# Designing a nanobody against ribosomal protein bL21

The target is bacterial large ribosomal subunit protein bL21: MTKYALVETGGKQYKFEAGKTYKIEKIAAEVGAEVVFDKILSLHNEENADFGTPYIQKAKIKATIVEQFKDKKIKIIKFKRRKHHLKTQGHRQLLTKIKVNTIEVK

The starting nanobody, numbered sequentially along its chain: EVQLQASGGGLVQPGGSLRLSCAASGITSSRYLASWYRQAPGKQREVVATITSGGSTSYQDSVEGRFTISRDMAKNTVYLQMNSLKPEDTAVYFCNALVFGSGVREYWGQGTQVTVSS

This is the structural model for those sequences.
Amino acid sequence: MTKYALVETGGKQYKFEAGKTYKIEKIAAEVGAEVVFDKILSLHNEENADFGTPYIQKAKIKATIVEQFKDKKIKIIKFKRRKHHLKTQGHRQLLTKIKVNTIEVK
Amino acid sequence: EVQLQASGGGLVQPGGSLRLSCAASGITSSRYLASWYRQAPGKQREVVATITSGGSTSYQDSVEGRFTISRDMAKNTVYLQMNSLKPEDTAVYFCNALVFGSGVREYWGQGTQVTVSS
């Protein structure tokens, strides 16, 4: 039985376990919608790991969007070329909270 | 205010069937994700079936084709029909709900024991 999967989404890699929640890069979908991840780099169980080349063909992960939100404000400092002008801008990372429903391996 | 009551467990022979029920009170809409989890002795709790707000279902590979999750919106009850039961299905089964609203909230029911033995 698969314990966890390494999954690529939004240009990042995540360690997903079925039944757990994760904050990931924004996915544009309504809360309650199902999403499917098929870019699975590897599958791990207690004894073995299967690795893709680069992706595992026989697996998919179903998850549900549970929350859409903005995370912590990131302070960005700009430096102007002519003079030492320090500008501070607020920047918010858009995030999506998901629940991984299942890791399916065929 | 949301309460989940799981029931329907018992002792059954291999190849038998059971139907688990998870009655919910305090849920006023169809905006929830319902799941059944199980925990066998000495093992971690694992999700076995999920039904989304839209009615889409998903299953752990080891139970797919044997278990069916469903719900009755009028009774606010989620079911797990378990067919072709095997000794490895022996566990305490828990229902879980993620309720969507002004935020997301998670609720757990008390467990119901399922034992599959000759």
């Amino acid at each position: 039985m698969t314990k966890y999967a390494l999954v690529e989404t939004g240009g990042k890699q995540y360690k997903f376990e079925a039944g757990k929640t994760y904050k990931i890069e924004k996915i544009a979908a309504e809360v309650g919608a199902e999403v499917v991840f098929d870019k699975i780099l590897s599958l791990h169980n207690e004894e073995n790991a299967d690795f893709g080349t680069p992706y595992i063909q026989k697996a998919k992960i179903k998850a549900t969007i549970v929350e859409q939100f903005k995370d912590k404000k990131i302070k960005i400092i700009k430096f102007k070329r002519r003079k030492h002008h320090l500008k501070t801008q607020g920047h918010r990372q858009l995030l999506t909270k998901i629940k991984v429903n299942t890791i399916e391996v065929k | 205010e949301v309460q989940l009551q799981a029931s329907g467990g018992g002792l059954v022979q291999p190849g038998g069937s059971l139907r688990l029920s998870c009655a919910a009170s305090g849920i006023t809409s169809s905006r929830y994700l319902a799941s059944w989890y199980r925990q066998a002795p000495g093992k971690q709790r694992e999700v076995v079936a999920t039904i989304t707000s839209g009615g889409s279902t998903s299953y752990q590979d080891s139970v797919e084709g044997r278990f069916t999750i469903s719900r009755d919106m009028a009774k606010n009850t989620v079911y797990l029909q378990m067919n072709s039961l095997k000794p490895e299905d022996t566990a305490v089964y828990f229902c879980n709900a993620l309720v969507f609203g002004s935020g997301v909230r998670e609720y757990w029911g008390q467990g119901t024991q399922v034992t599959v033995s000759s």

Every structure and outcome here is a computed prediction, not a laboratory measurement.

## 1. N to W at position 96

Our first variant changes N to W at position 96, in CDR3, and predicted binding suffers badly. The asparagine hydrogen-bonds to target K99, while with tryptophan the complex cannot be modelled reliably. The large ring probably has no room beside that lysine.

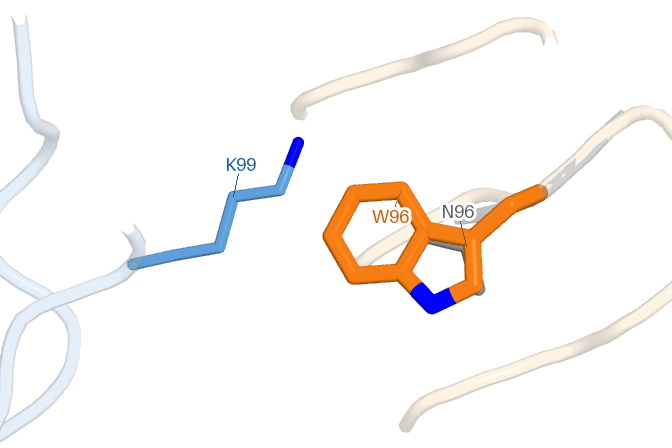
N to W at position 96 near target K99, with the old side chain gray, the new one orange and target residues blue. Here and below, any dashes link polar atoms that lie close in one sampled model; the text follows the consensus of the predictions, so the two can differ.

## 2. Y to F at position 59

For Y to F at position 59, in CDR2, the affinity prediction is flat. The tyrosine only grazes target T102 and E104, and phenylalanine hydrogen-bonds to T102 through its backbone. The hydroxyl looks dispensable, but we keep tyrosine.

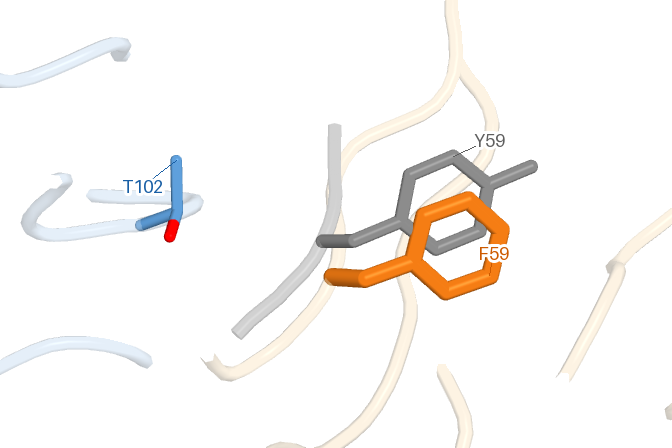
Y to F at position 59, with target T102.

## 3. S to D at position 35

Predicted binding after S to D at position 35, in CDR1, is sharply reduced. Serine hydrogen-bonds to target K99, and aspartate yields no dependable complex. An acid beside a lysine sounds attractive, but this spot may be too tight to accommodate a larger, charged group.

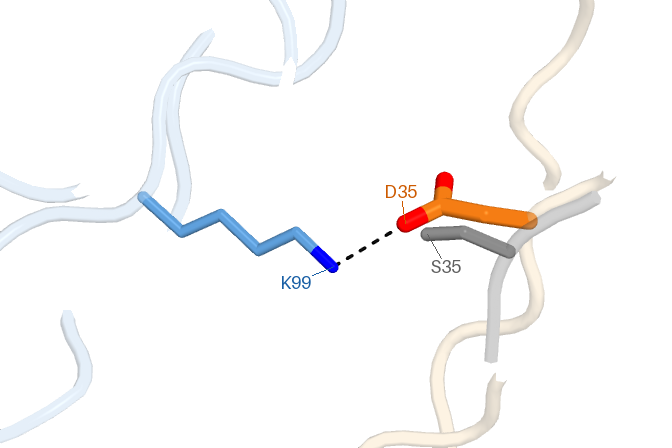
S to D at position 35, with target K99.

## 4. T to Y at position 50

T to Y at position 50, in CDR2, seems to diminish predicted affinity greatly. Threonine rests against target N101, whereas the tyrosine variant finds no convincing placement. A bulky ring here may hold the surfaces apart.

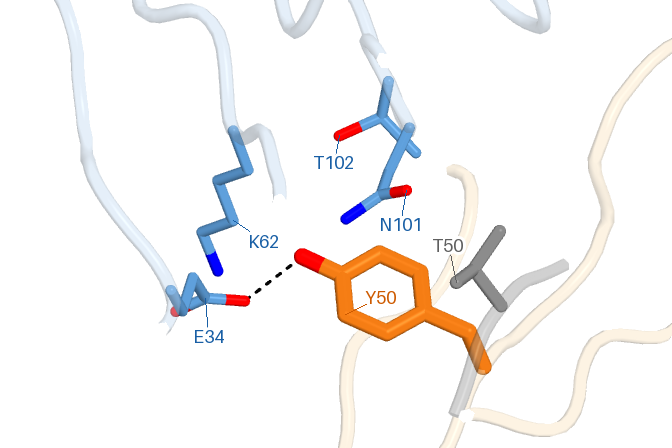
T to Y at position 50, with target E34, K62, N101 and T102.

## 5. S to H at position 56

As a result of S to H at position 56, also in CDR2, computed affinity falls steeply. Serine hydrogen-bonds to target E34, and with histidine the binding arrangement becomes uncertain. Histidine can donate a hydrogen bond too, so size or geometry is the likelier problem.

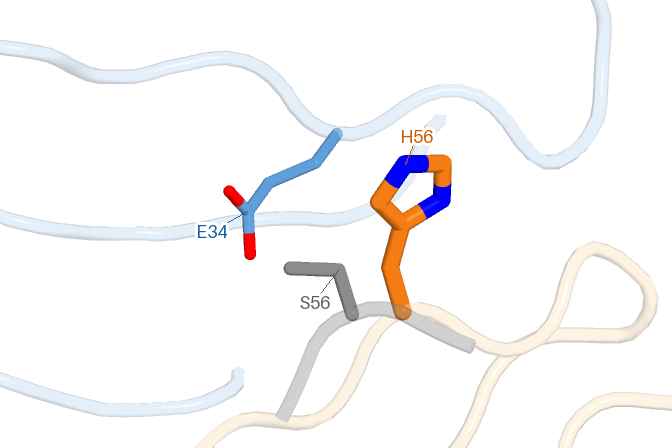
S to H at position 56, with target E34.

## 6. S to H at position 35

Back in CDR1, S to H at position 35 appears to hurt predicted binding. Histidine keeps serine's hydrogen bond to target K99 and presses against K99 and N101, while binder E106 gains a salt bridge to K99. These added contacts don't explain the decline, though both replacements suggest that position 35 prefers something small.

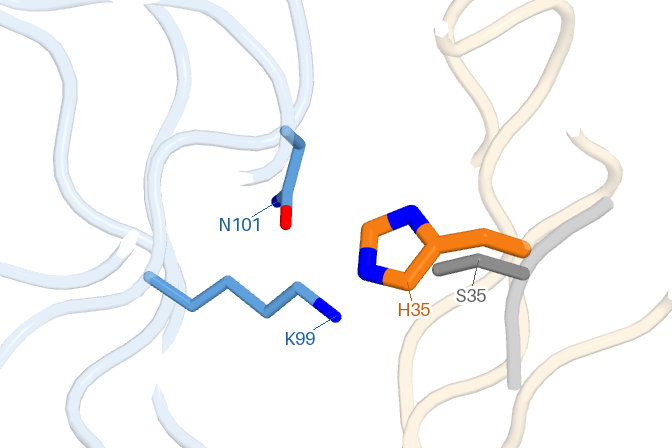
S to H at position 35, with target K99 and N101.

## 7. L to Q at position 33

With L to Q at position 33, in CDR1, the affinity prediction goes up. Leucine lies against target T64 and K99. Glutamine still touches T64 and now hydrogen-bonds to both T64 and N101, so a flexible amide seems to suit these polar strand residues.

Elsewhere, binder E106 gains a salt bridge to target K99, and binder F100 loses touch with target V66. This variant becomes the working design.

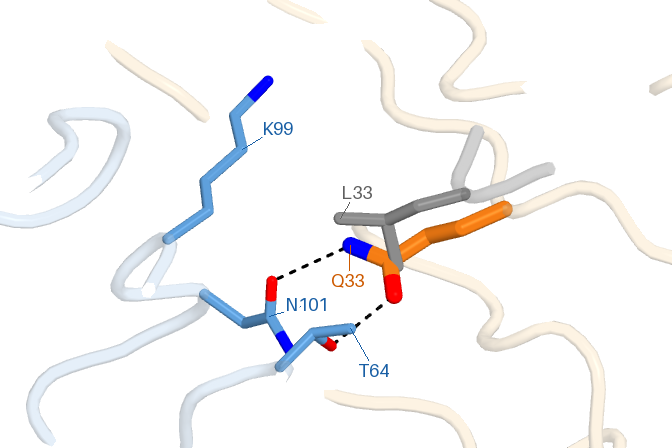
L to Q at position 33, with target T64, K99 and N101.

## 8. S to K at position 58

Modelled binding after S to K at position 58, in CDR2, is much weaker. Serine sits against target T102, and lysine leaves no trustworthy complex. Its long, positive side chain may be crowded, or repelled by nearby target K62.

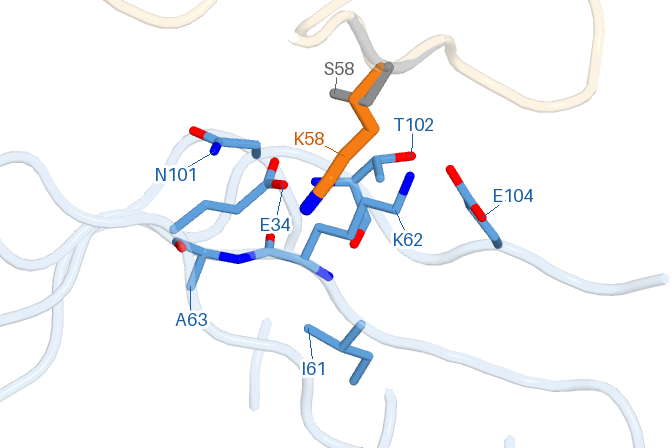
S to K at position 58, overlaid on the earlier design's pose, with target E34, I61, K62, A63, N101, T102 and E104.

## 9. T to S at position 52

T to S at position 52, in CDR2, seems to lower predicted affinity. Threonine only brushes target E34, T64 and N101, and serine makes no lasting contact. Backbone hydrogen bonds also disappear, between binder Y37 and target G19 and between binder Y59 and target T102. Threonine's methyl group may help seat the wider binding face.

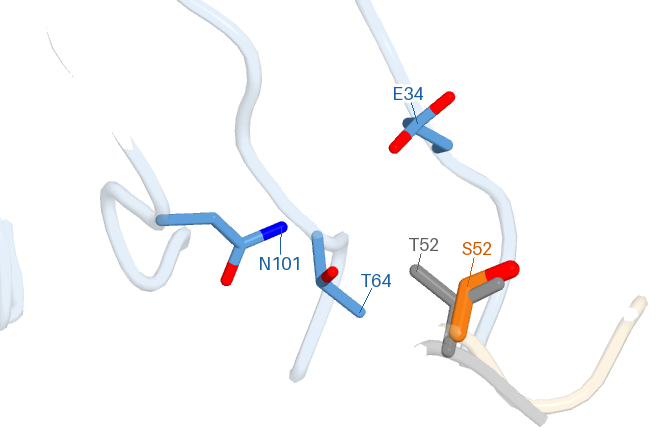
T to S at position 52, with target E34, T64 and N101.

## 10. V to T at position 104

As a result of V to T at position 104, in CDR3, predicted affinity increases. Valine packs against target V66. Threonine, nearly the same shape, preserves that contact and adds a hydrogen bond to the V66 backbone, which plausibly explains the gain. Even a hydrophobic residue offers polar backbone atoms. This mutation joins Q33 in the working design.

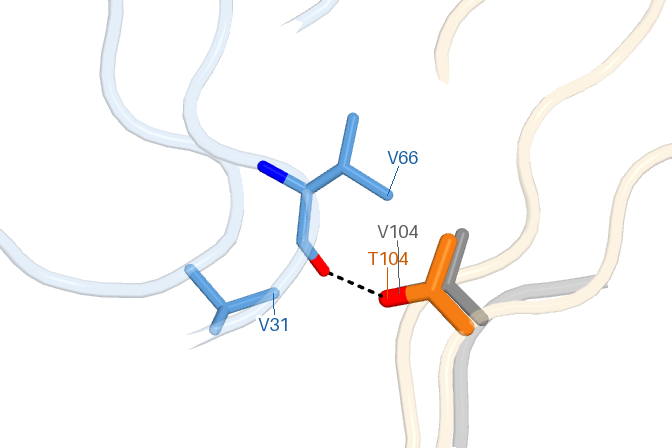
V to T at position 104, with target V31 and V66.

## 11. F to V at position 100

F to V at position 100, in CDR3, looks very costly for predicted binding. Phenylalanine spreads across target V31, G32 and T64, while valine reaches only V31. This patch apparently needs the broad cover of the ring.

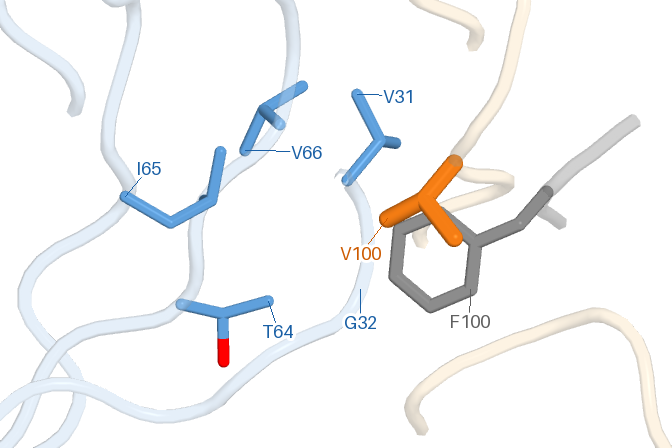
F to V at position 100, with target V31, G32, T64, I65 and V66.

## 12. E to A at position 106

For E to A at position 106, in CDR3, the affinity prediction is far down. Glutamate forms a salt bridge with target K99. Alanine cannot, and the variant has no reliable bound structure, suggesting that negative charge near this lysine is valuable.

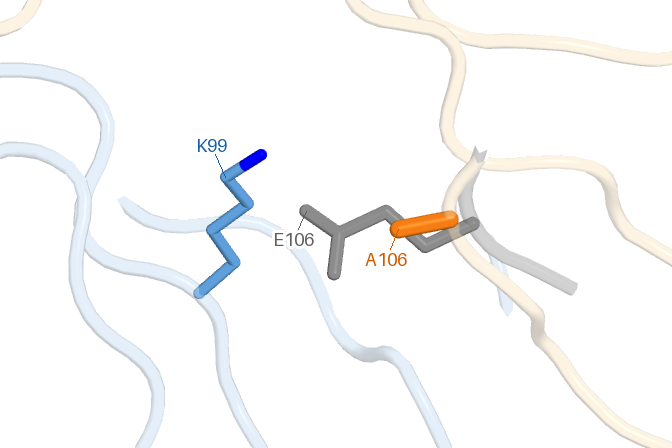
E to A at position 106, overlaid on the earlier design's pose, with target K99.

## 13. L to I at position 98

Predicted binding after L to I at position 98, in CDR3, is about unchanged. Either side chain lies against target K99, while binder F100 trades its contact with target T64 for V66. The branching seems to matter little, and leucine stays.

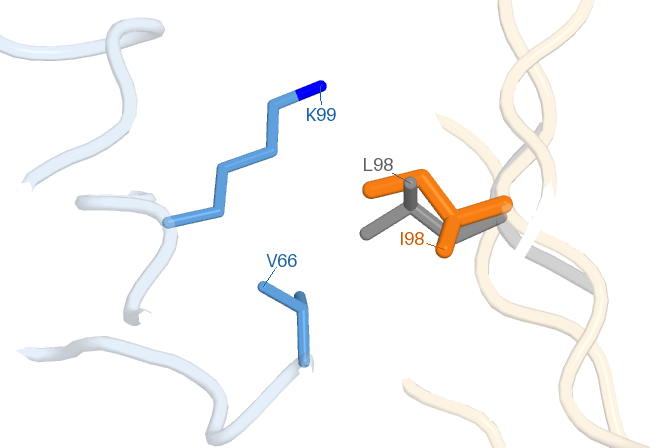
L to I at position 98, with target V66 and K99.

## 14. R to S at position 31

R to S at position 31, in CDR1, seems to leave computed affinity intact. Arginine hydrogen-bonds to the backbone of target V31, and serine has no persistent contact. That bond apparently contributes little, though the working design retains arginine.

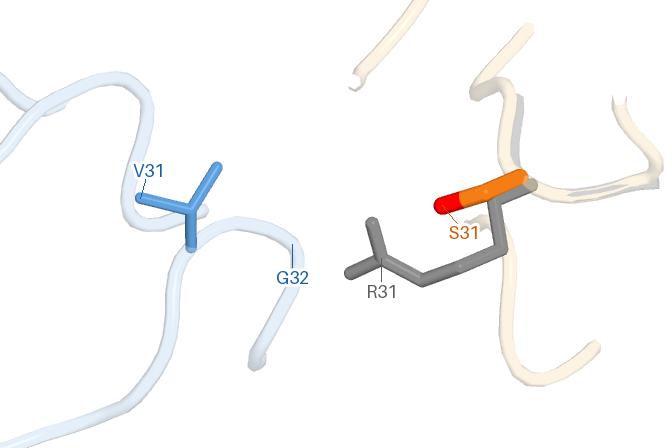
R to S at position 31, with target V31 and G32.

## 15. Q to H at position 33

As a result of Q to H at position 33, predicted affinity drops heavily. Histidine keeps glutamine's packing and hydrogen bond with target T64, but exchanges the bond to target N101 for one to the G32 backbone. Leucine also lacks the N101 bond, so glutamine's reach may be what sets it apart, and the rigid ring may carry a further cost.

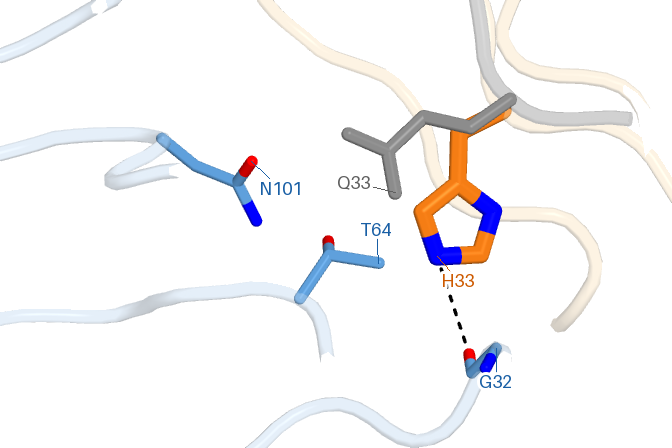
Q to H at position 33, with target G32, T64 and N101.

## 16. L to M at position 98

L to M at position 98 looks neutral for predicted binding, so we keep leucine. Methionine preserves the contact with target K99 and also reaches V66. Binder F100 again shifts from target T64 to V66, and binder E106 loses its salt bridge. The new packing may compensate, or the glutamate may matter for more than that bridge.

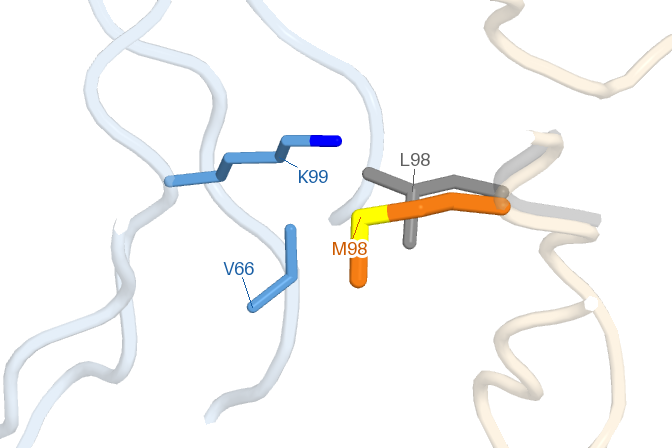
L to M at position 98, with target V66 and K99.

## 17. S to N at position 58

With S to N at position 58, the affinity prediction stays level. Serine touches target T102, while asparagine also meets K62 and N101 and hydrogen-bonds to E34. Binder S56 loses its own bond to E34, so this may be an even trade. A modest, neutral side chain seems to fit where lysine does not, and serine remains.

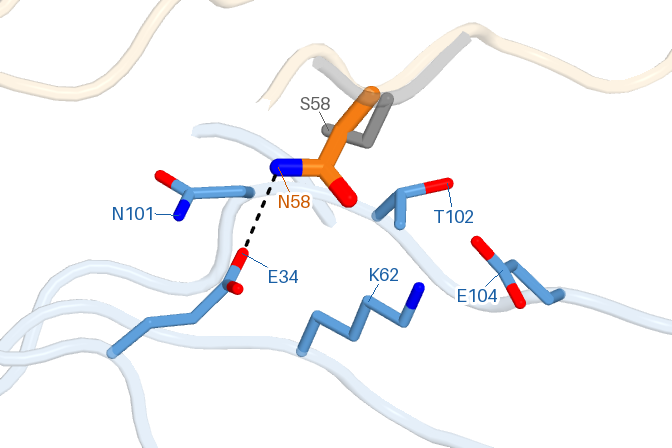
S to N at position 58, with target E34, K62, N101, T102 and E104.

## 18. S to N at position 53

Modelled binding after S to N at position 53, in CDR2, is essentially unchanged. Both residues just skim target G32, and binder F100 loses contact with target T64 at no evident cost. Position 53 looks peripheral, and we keep serine.

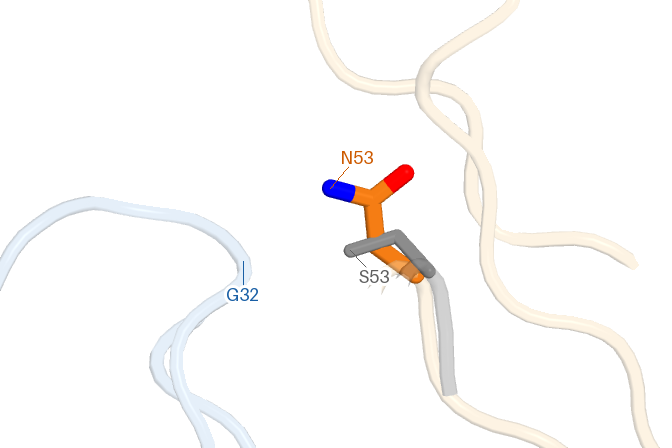
S to N at position 53, with target G32.

## What this target wants from a binder

The best design carries L to Q at position 33 and V to T at position 104. It is predicted to bind far better than the start, with a confidently modelled interface.

Its sequence is: EVQLQASGGGLVQPGGSLRLSCAASGITSSRYQASWYRQAPGKQREVVATITSGGSTSYQDSVEGRFTISRDMAKNTVYLQMNSLKPEDTAVYFCNALVFGSGTREYWGQGTQVTVSS

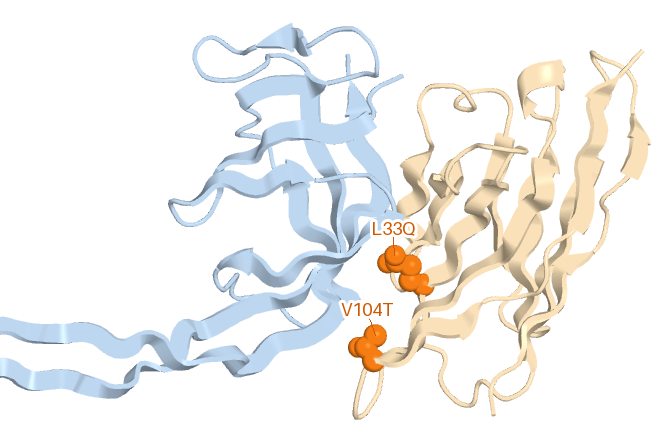
The whole final complex, with the target pale blue, the binder pale orange and the side chains that differ from the start as orange spheres.

The predictions favor a binder that surrounds target K99, with hydrogen bonds from Y37 and N96, negative charge from E106, and a hydrophobic side chain at 98, where leucine, isoleucine and methionine all serve. They favor glutamine at 33 to link target T64 and N101, threonine at 104 to reach the target V66 backbone, and a broad ring at 100 to cover target V31, G32 and T64.

In CDR2, they favor compact, neutral polar residues at 50, 52, 56 and 58, facing target E34, N101 and T102. Framework residues Y37, V47 and Q60 extend the interface to target G19, A18 and M1, although no variant tests them. Binder positions 31, 53 and 59 tolerate the changes tried.

The predictions argue against rings at 33, 35, 50, 56 and 96, aspartate at 35 and lysine at 58, and against trimming T52, F100 or E106. Above all, they favor side chains of similar size to those already in place, with polar groups that meet a specific partner on the target.